Biochemist: The surface this nanobody covers belongs to a phage baseplate plug family protein from Veillonella, possibly just one domain of it. It takes in strands, neighbouring loops, the N-terminus and a helix near the C-terminus.

The target sequence is: MYQIELADANDFVTKVTLDGDIYYLHFAWSGTMWTLDVRDSNNIDIVRGIAVRANYPLLLPYSRLLPLKGQLLVIINAKDLDITRSDFVEGRAKLVYMTAEEVEAIATSIS

The starting nanobody, numbered sequentially rather than by an antibody scheme, is: DVQLVESGGGLVQPGGSLRLSCAASESISDIFFMAWYRQGPGEQRELVAVIADGGGAYYADSVKGRFTISRDNAKNMVYLLMSNLRPEDTAVYYCNRLGFDPWGQGTQVTVSS

Predicted complex (target, then binder):
Amino acid sequence: MYQIELADANDFVTKVTLDGDIYYLHFAWSGTMWTLDVRDSNNIDIVRGIAVRANYPLLLPYSRLLPLKGQLLVIINAKDLDITRSDFVEGRAKLVYMTAEEVEAIATSIS
Amino acid sequence: DVQLVESGGGLVQPGGSLRLSCAASESISDIFFMAWYRQGPGEQRELVAVIADGGGAYYADSVKGRFTISRDNAKNMVYLLMSNLRPEDTAVYYCNRLGFDPWGQGTQVTVSS
């Protein structure tokens, strides 16, 4: 598994390699929550408007639309699971990609 | 910040066993992921094993089948049982909250004949 770095901005796109393929992740702060769009290697939207929630497999509802076999997780290793605008920059939250093998190994703890 | 203190390292012969311990300064019951990392001389720190609160565990391929991660939430302890040790397992081993600060000092494991 590996961490995806978020920018200190209200709206940004970051290039990532997931399962060996290039994707673009568009993050936007709505004023109350982070949202995520997943784009293909040509920067074309595949899925839009994913609500960014802690300790939840963000791609699970969209598995039929994406060729990805892994999962994106926001991890907050604390009691308070609410994500603020600054939590990623301040290191309270981490965005992590977990491969399918990793998810399978620990699935009973995530679900 | 949760302080983490690693112990149980030492010098062991190839094929030997060692059990590492990690004491947390606060309750780990609310910490969903706990992990062990290691860093060899001149190398970057690498993930060795992860355990989730529910007990599901993931291992790096290099240690799979030889190492066992466990946690005892009642005692605020995380463990790494290392078996069939090899010279390439020589490293400083760190207990951590899956890459969150702070990091402990680590415990040295040396596998040598």
């Amino acid at each position: 598994m590996y961490q995806i770095e978020l920018a200190d901005a209200n709206d940004f796109v970051t290039k990532v390699t997931l399962d060996g393929d290039i994707y673009y992740l568009h993050f936007a702060w709505s004023g109350t929550m982070w949202t995520l769009d997943v784009r293909d290697s040509n920067n074309i939207d595949i899925v839009r408007g994913i609500a960014v929630r802690a300790n939840y497999p963000l791609l699970l509802p969209y598995s039929r639309l994406l060729p990805l076999k892994g999962q994106l997780l926001v991890i907050i290793n604390a009691k308070d699971l609410d994500i603020t605008r600054s939590d990623f920059v301040e290191g309270r939250a981490k965005l992590v990609y977990m491969t399918a093998e990793e998810v399978e190994a620990i699935a009973t703890s995530i679900s | 910040d949760v302080q983490l203190v690693e112990s149980g390292g030492g010098l062991v012969q190839p094929g030997g066993s060692l059990r590492l311990s990690c004491a947390a300064s606060e309750s780990i019951s609310d910490i969903f992921f706990m992990a062990w990392y290691r860093q060899g001389p001149g190398e970057q720190r690498e993930l060795v094993a992860v355990i989730a609160d529910g007990g599901g565990a993931y291992y790096a391929d290099s240690v799979k089948g030889r190492f066992t991660i466990s946690r005892d939430n009642a005692k605020n302890m995380v463990y790494l049982l290392m078996s069939n040790l090899r010279p390439e397992d020589t490293a400083v081993y760190y207990c951590n909250r899956l890459g969150f600060d702070p990091w402990g000092q680590g415990t040295q494991v040396t596998v040598s004949s």

Structural biologist: All the structures and binding outcomes are computed, and none has been measured. Each variant is built on and compared with the reference, the best design so far.

Biochemist: In CDR1, F32 packs against target S109 and I110, with a backbone hydrogen bond to N77. In CDR3, G99 makes a backbone hydrogen bond to target K94. Does F32Q with G99W sacrifice binding strength?

Structural biologist: Yes, predicted strength drops. No reliable pose emerges, so the contacts can't tell us which edit is responsible.

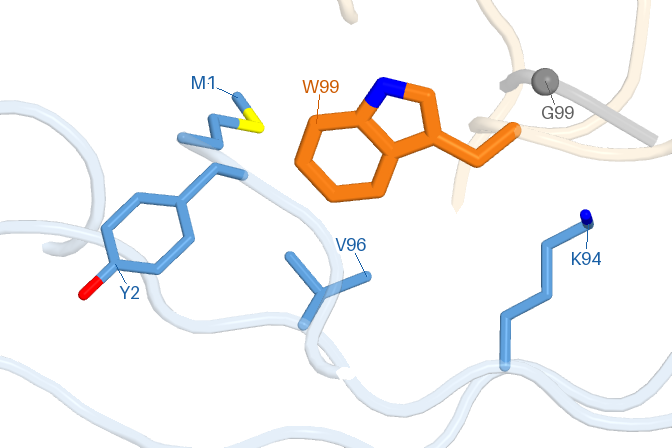
G99W near target M1, Y2, K94 and V96, with the old side chain gray, the new one orange and target residues blue. Each close-up shows one of several predicted models, with close polar atoms joined by dashes; the discussion ignores those that don't recur across predictions.

Biochemist: CDR3's L98 rests on target M1. Briefly: L98V and binding?

Structural biologist: It impairs predicted binding, and the placement becomes uncertain. Valine is shorter and branches near the backbone, so it may not reach the methionine as leucine does.

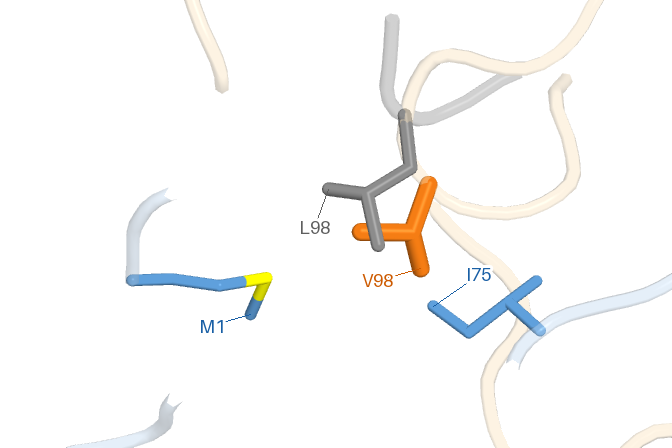
L98V with target M1 and I75.

Biochemist: Take F32L with Y58V, where CDR2's tyrosine lies on target E102, A105 and I106. Is that variant worth pursuing?

Structural biologist: Yes, it's predicted to bind better and becomes the reference. L32 packs on target N55, while V58 keeps E102 and I106. Framework D61 also no longer sits near the like-charged target E101. Smaller side chains may ease the fit, though neither edit can be credited alone.

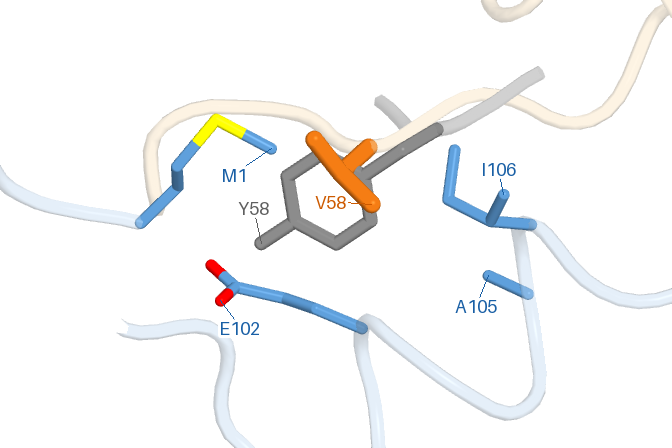
Y58V with target M1, E102, A105 and I106.

Biochemist: L32 touches target N55, G56 grazes target A105 and I106, and F100 lies across target I75, N77, R92, A93 and K94. What happens with L32F, G56S and F100L?

Structural biologist: Predicted binding gets much weaker, with no dependable pose. Leucine may cover that broad patch less well than a flat ring, but the other edits could contribute.

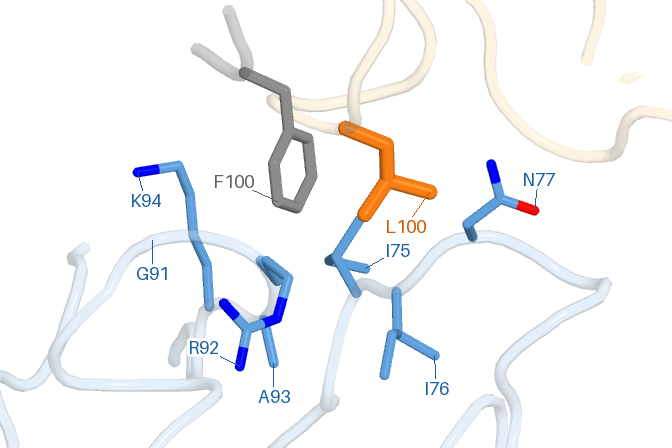
F100L with target I75, N77 and G91 through K94.

Biochemist: F33 packs on target I75 and I106, and G56 skims the helix. What do F33P and G56A do to affinity?

Structural biologist: They sharply reduce predicted affinity, leaving the docking unresolved. Proline removes both an aromatic ring and a backbone NH, so it could disturb packing and loop shape together.

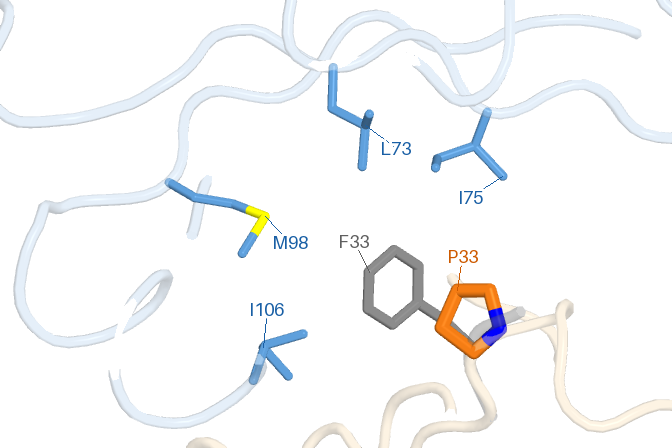
F33P overlaid on the earlier design's pose, with target L73, I75, M98 and I106.

Biochemist: A57 brushes target A105 and I106, while V58 contacts target E102 and I106. Does A57T with V58F cost binding strength?

Structural biologist: Yes, the prediction is weaker. T57 still only brushes the helix. F58 contacts target E101, E102 and A105 but loses I106, perhaps a poor trade of hydrophobic packing for acidic neighbours. G99 regains its bond to target K94, but that isn't enough.

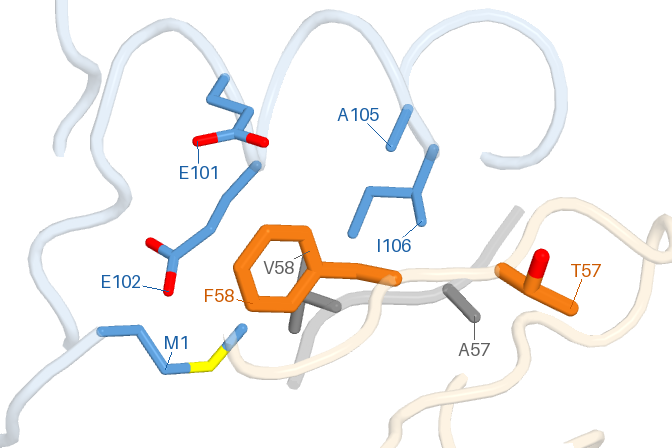
V58F and A57T with target E101, E102, A105 and I106.

Biochemist: CDR3's R97 packs against target N77. R97S and binding?

Structural biologist: It improves predicted binding, so this becomes the reference. S97 hydrogen-bonds to N77, and binder D30 gains contact with target A78. A short hydroxyl probably suits the asparagine's amide better than a long, charged side chain does.

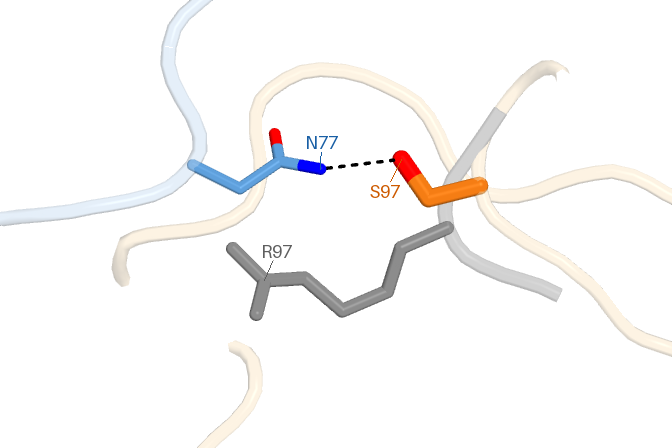
R97S beside target N77.

Biochemist: With L32 on target N55 and S97 bonded to target N77, is L32F plus S97N worth pursuing?

Structural biologist: No, it's predicted to bind far worse. N97 keeps the hydrogen bond and F100 adds target G91, but F32 finds no stable partner. D30 and I31 lose target A78 and N77 respectively, suggesting that CDR1 is displaced.

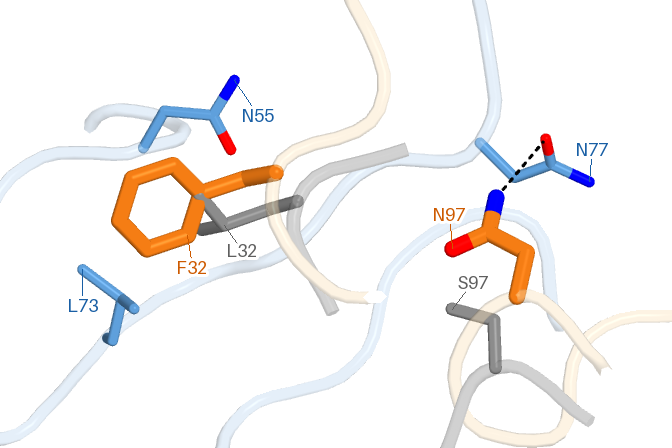
L32F and S97N with target N55, L73 and N77.

Biochemist: In CDR2, G54 grazes target S109 and I110, A57 grazes target A105 and I106, and V58 packs on target E102 and I106. What if we go with G54S, A57T and V58A?

Structural biologist: Predicted binding improves, and all three enter the reference. S54 packs on target I110, T57 hydrogen-bonds to target S109, including through backbone, and A58 retains valine's partners. L32 gains target I75 and V50 gains target M1, while F33 and A52 leave I106. T57 made no such bonds beside F58, so its value seems to depend on its neighbours.

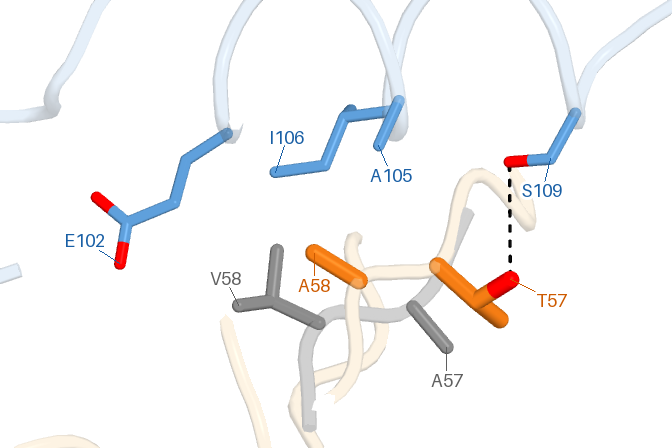
V58A and A57T with target E102, A105, I106 and S109.

Biochemist: Now S54 touches target I110 and S97 bonds to target N77. What does reverting both, S54G and S97R, do to affinity?

Structural biologist: It greatly reduces predicted affinity. R97 has a backbone bond to N77, G54 and G56 bond to target S109, D53 bonds to target S111, and F33 regains target I106. Yet D30, L32 and F33 lose target A78, I75 and M98 respectively. That CDR1 packing may matter more than extra hydrogen bonds.

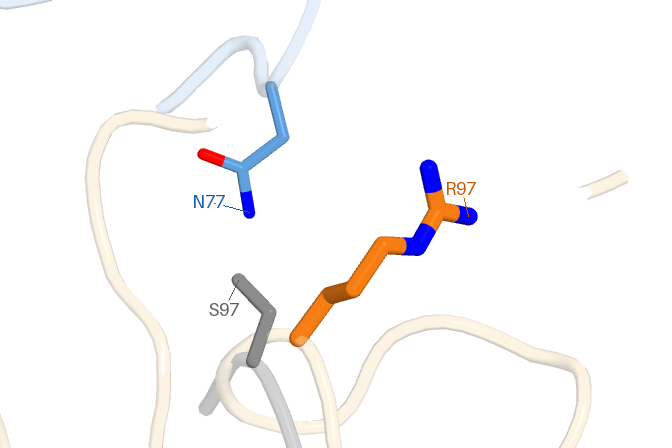
S97R beside target N77.

Biochemist: L32 packs on target N55 and I75, with a backbone bond to N77, and F100 sits on target I75 and K94. Do L32Y and F100I sacrifice strength?

Structural biologist: Yes, predicted strength falls steeply, and no convincing complex forms. A ring may crowd position 32 while isoleucine underfills position 100, but their effects can't be separated.

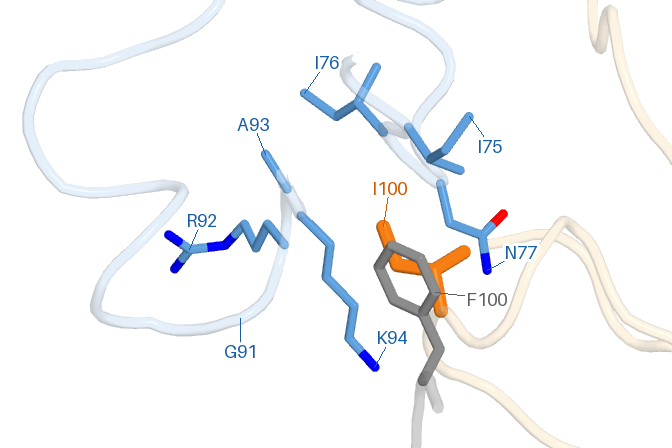
F100I with target I75, N77 and G91 through K94.

Biochemist: F33 contacts target M1, I75 and M98, S97 bonds to target N77, and G99 hardly reaches target K94. Briefly: F33P, S97K and G99L?

Structural biologist: They badly impair predicted binding and give no trustworthy pose. Stripping the ring from that hydrophobic cluster is one plausible cause among several.

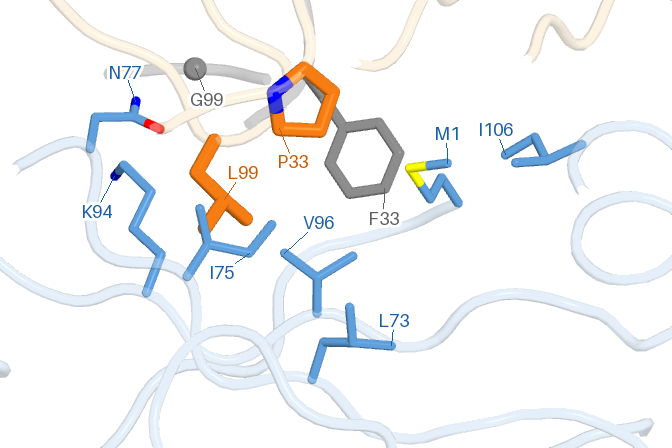
F33P and G99L overlaid on the earlier design's pose, with target M1, I75, K94 and V96.

Biochemist: D30 lies on target A78 and K79, L32 meets target N55, I75 and N77, and G99 skims target K94. Is the D30W, L32V, G99Y variant worth pursuing?

Structural biologist: No, it's predicted to bind worse. W30 keeps the same partners, and V32 loses N55. Y99 packs on target Y2, Q3 and V96 and bonds to the backbone of M1 and Y2, but S97 loses its bond to target N77. The new contacts apparently don't repay those losses.

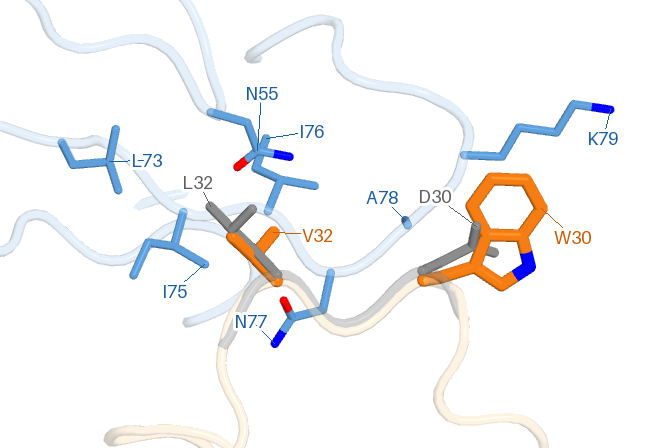
L32V and D30W with target N55, I75, N77, A78 and K79.

Biochemist: I31 rests on target N77, L98 on target M1, and F100 on target I75 and K94. What happens with I31N, L98Y and F100Y?

Structural biologist: Predicted binding gets far weaker, and the pose is undetermined. Each edit adds a polar group at a packing position, which may be costly to bury.

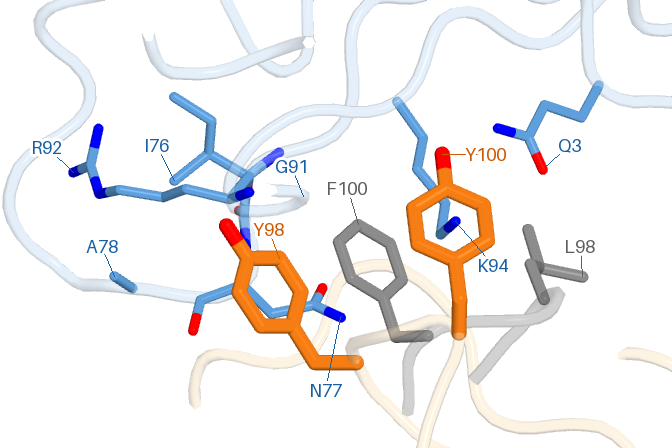
F100Y and L98Y overlaid on the earlier design's pose, with target Q3, N77, R92 and K94.

Biochemist: G56 lightly touches target I106, S109 and I110, and G99 does the same at target K94. What do G56D and G99K do to affinity?

Structural biologist: Predicted affinity drops sharply, with no settled pose. Aspartate would put a charge near isoleucines, and lysine would approach another lysine. These loops may also simply need glycine's small size or flexibility.

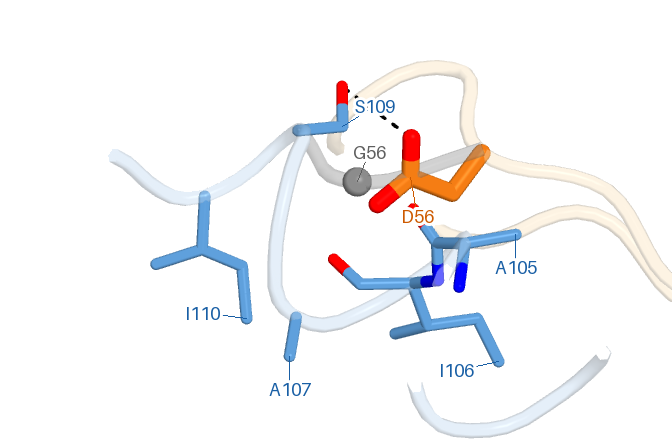
G56D with target A105, I106, S109 and I110.

Biochemist: S54 meets target I110, and F100 covers target I75 and K94. Do S54A and F100N sacrifice strength?

Structural biologist: Yes, by a wide margin in the prediction, and the binder can't be placed reliably. A small amide is probably a poor substitute for a ring against isoleucine and lysine's carbon chain, though S54A may share the blame.

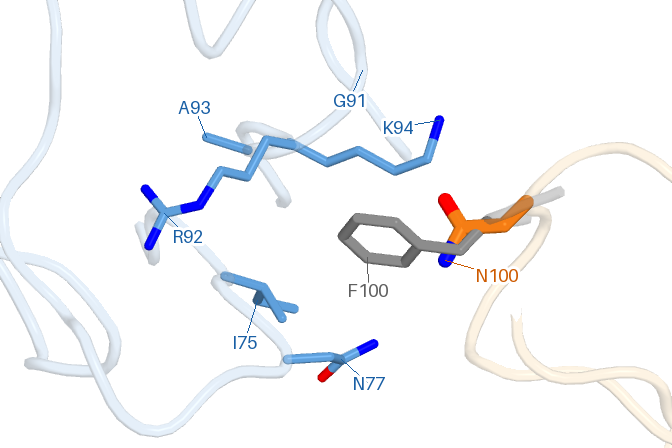
F100N overlaid on the earlier design's pose, with target I75, N77 and G91 through K94.

Biochemist: Which design is best overall?

Structural biologist: The one carrying F32L, G54S, A57T, Y58A and R97S relative to the start. Its modelled interface is confident, and it is predicted to bind far better than the starting nanobody.

Its sequence is: DVQLVESGGGLVQPGGSLRLSCAASESISDILFMAWYRQGPGEQRELVAVIADSGGTAYADSVKGRFTISRDNAKNMVYLLMSNLRPEDTAVYYCNSLGFDPWGQGTQVTVSS

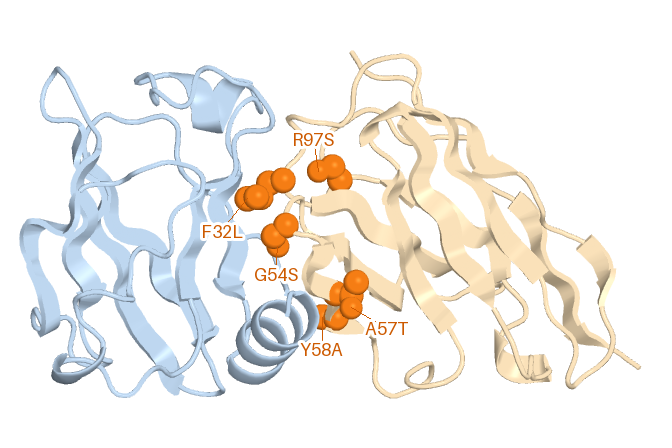
The final complex, with the target pale blue, the binder pale orange and side chains that differ from the start as orange spheres.

Biochemist: So what does this target want from a binder?

Structural biologist: The predictions favor hydrophobic cover over target M1, I75 and M98, shared among the binder's L32, F33, V50, L98 and F100. Around target N77, they favor a small hydrogen-bonding serine at 97, with I31 packing alongside and D30 against target A78 and K79. Along the target helix, they favor compact side chains: S54 on I110, T57 bonding to S109, and A58 on E102 and I106.

They argue against rings at binder positions 32 and 58, proline at 33, long basic residues at 97, and replacing G56, L98, G99 or F100. Only R97S and L98V appear as single edits, so the other preferences are inferred from combinations.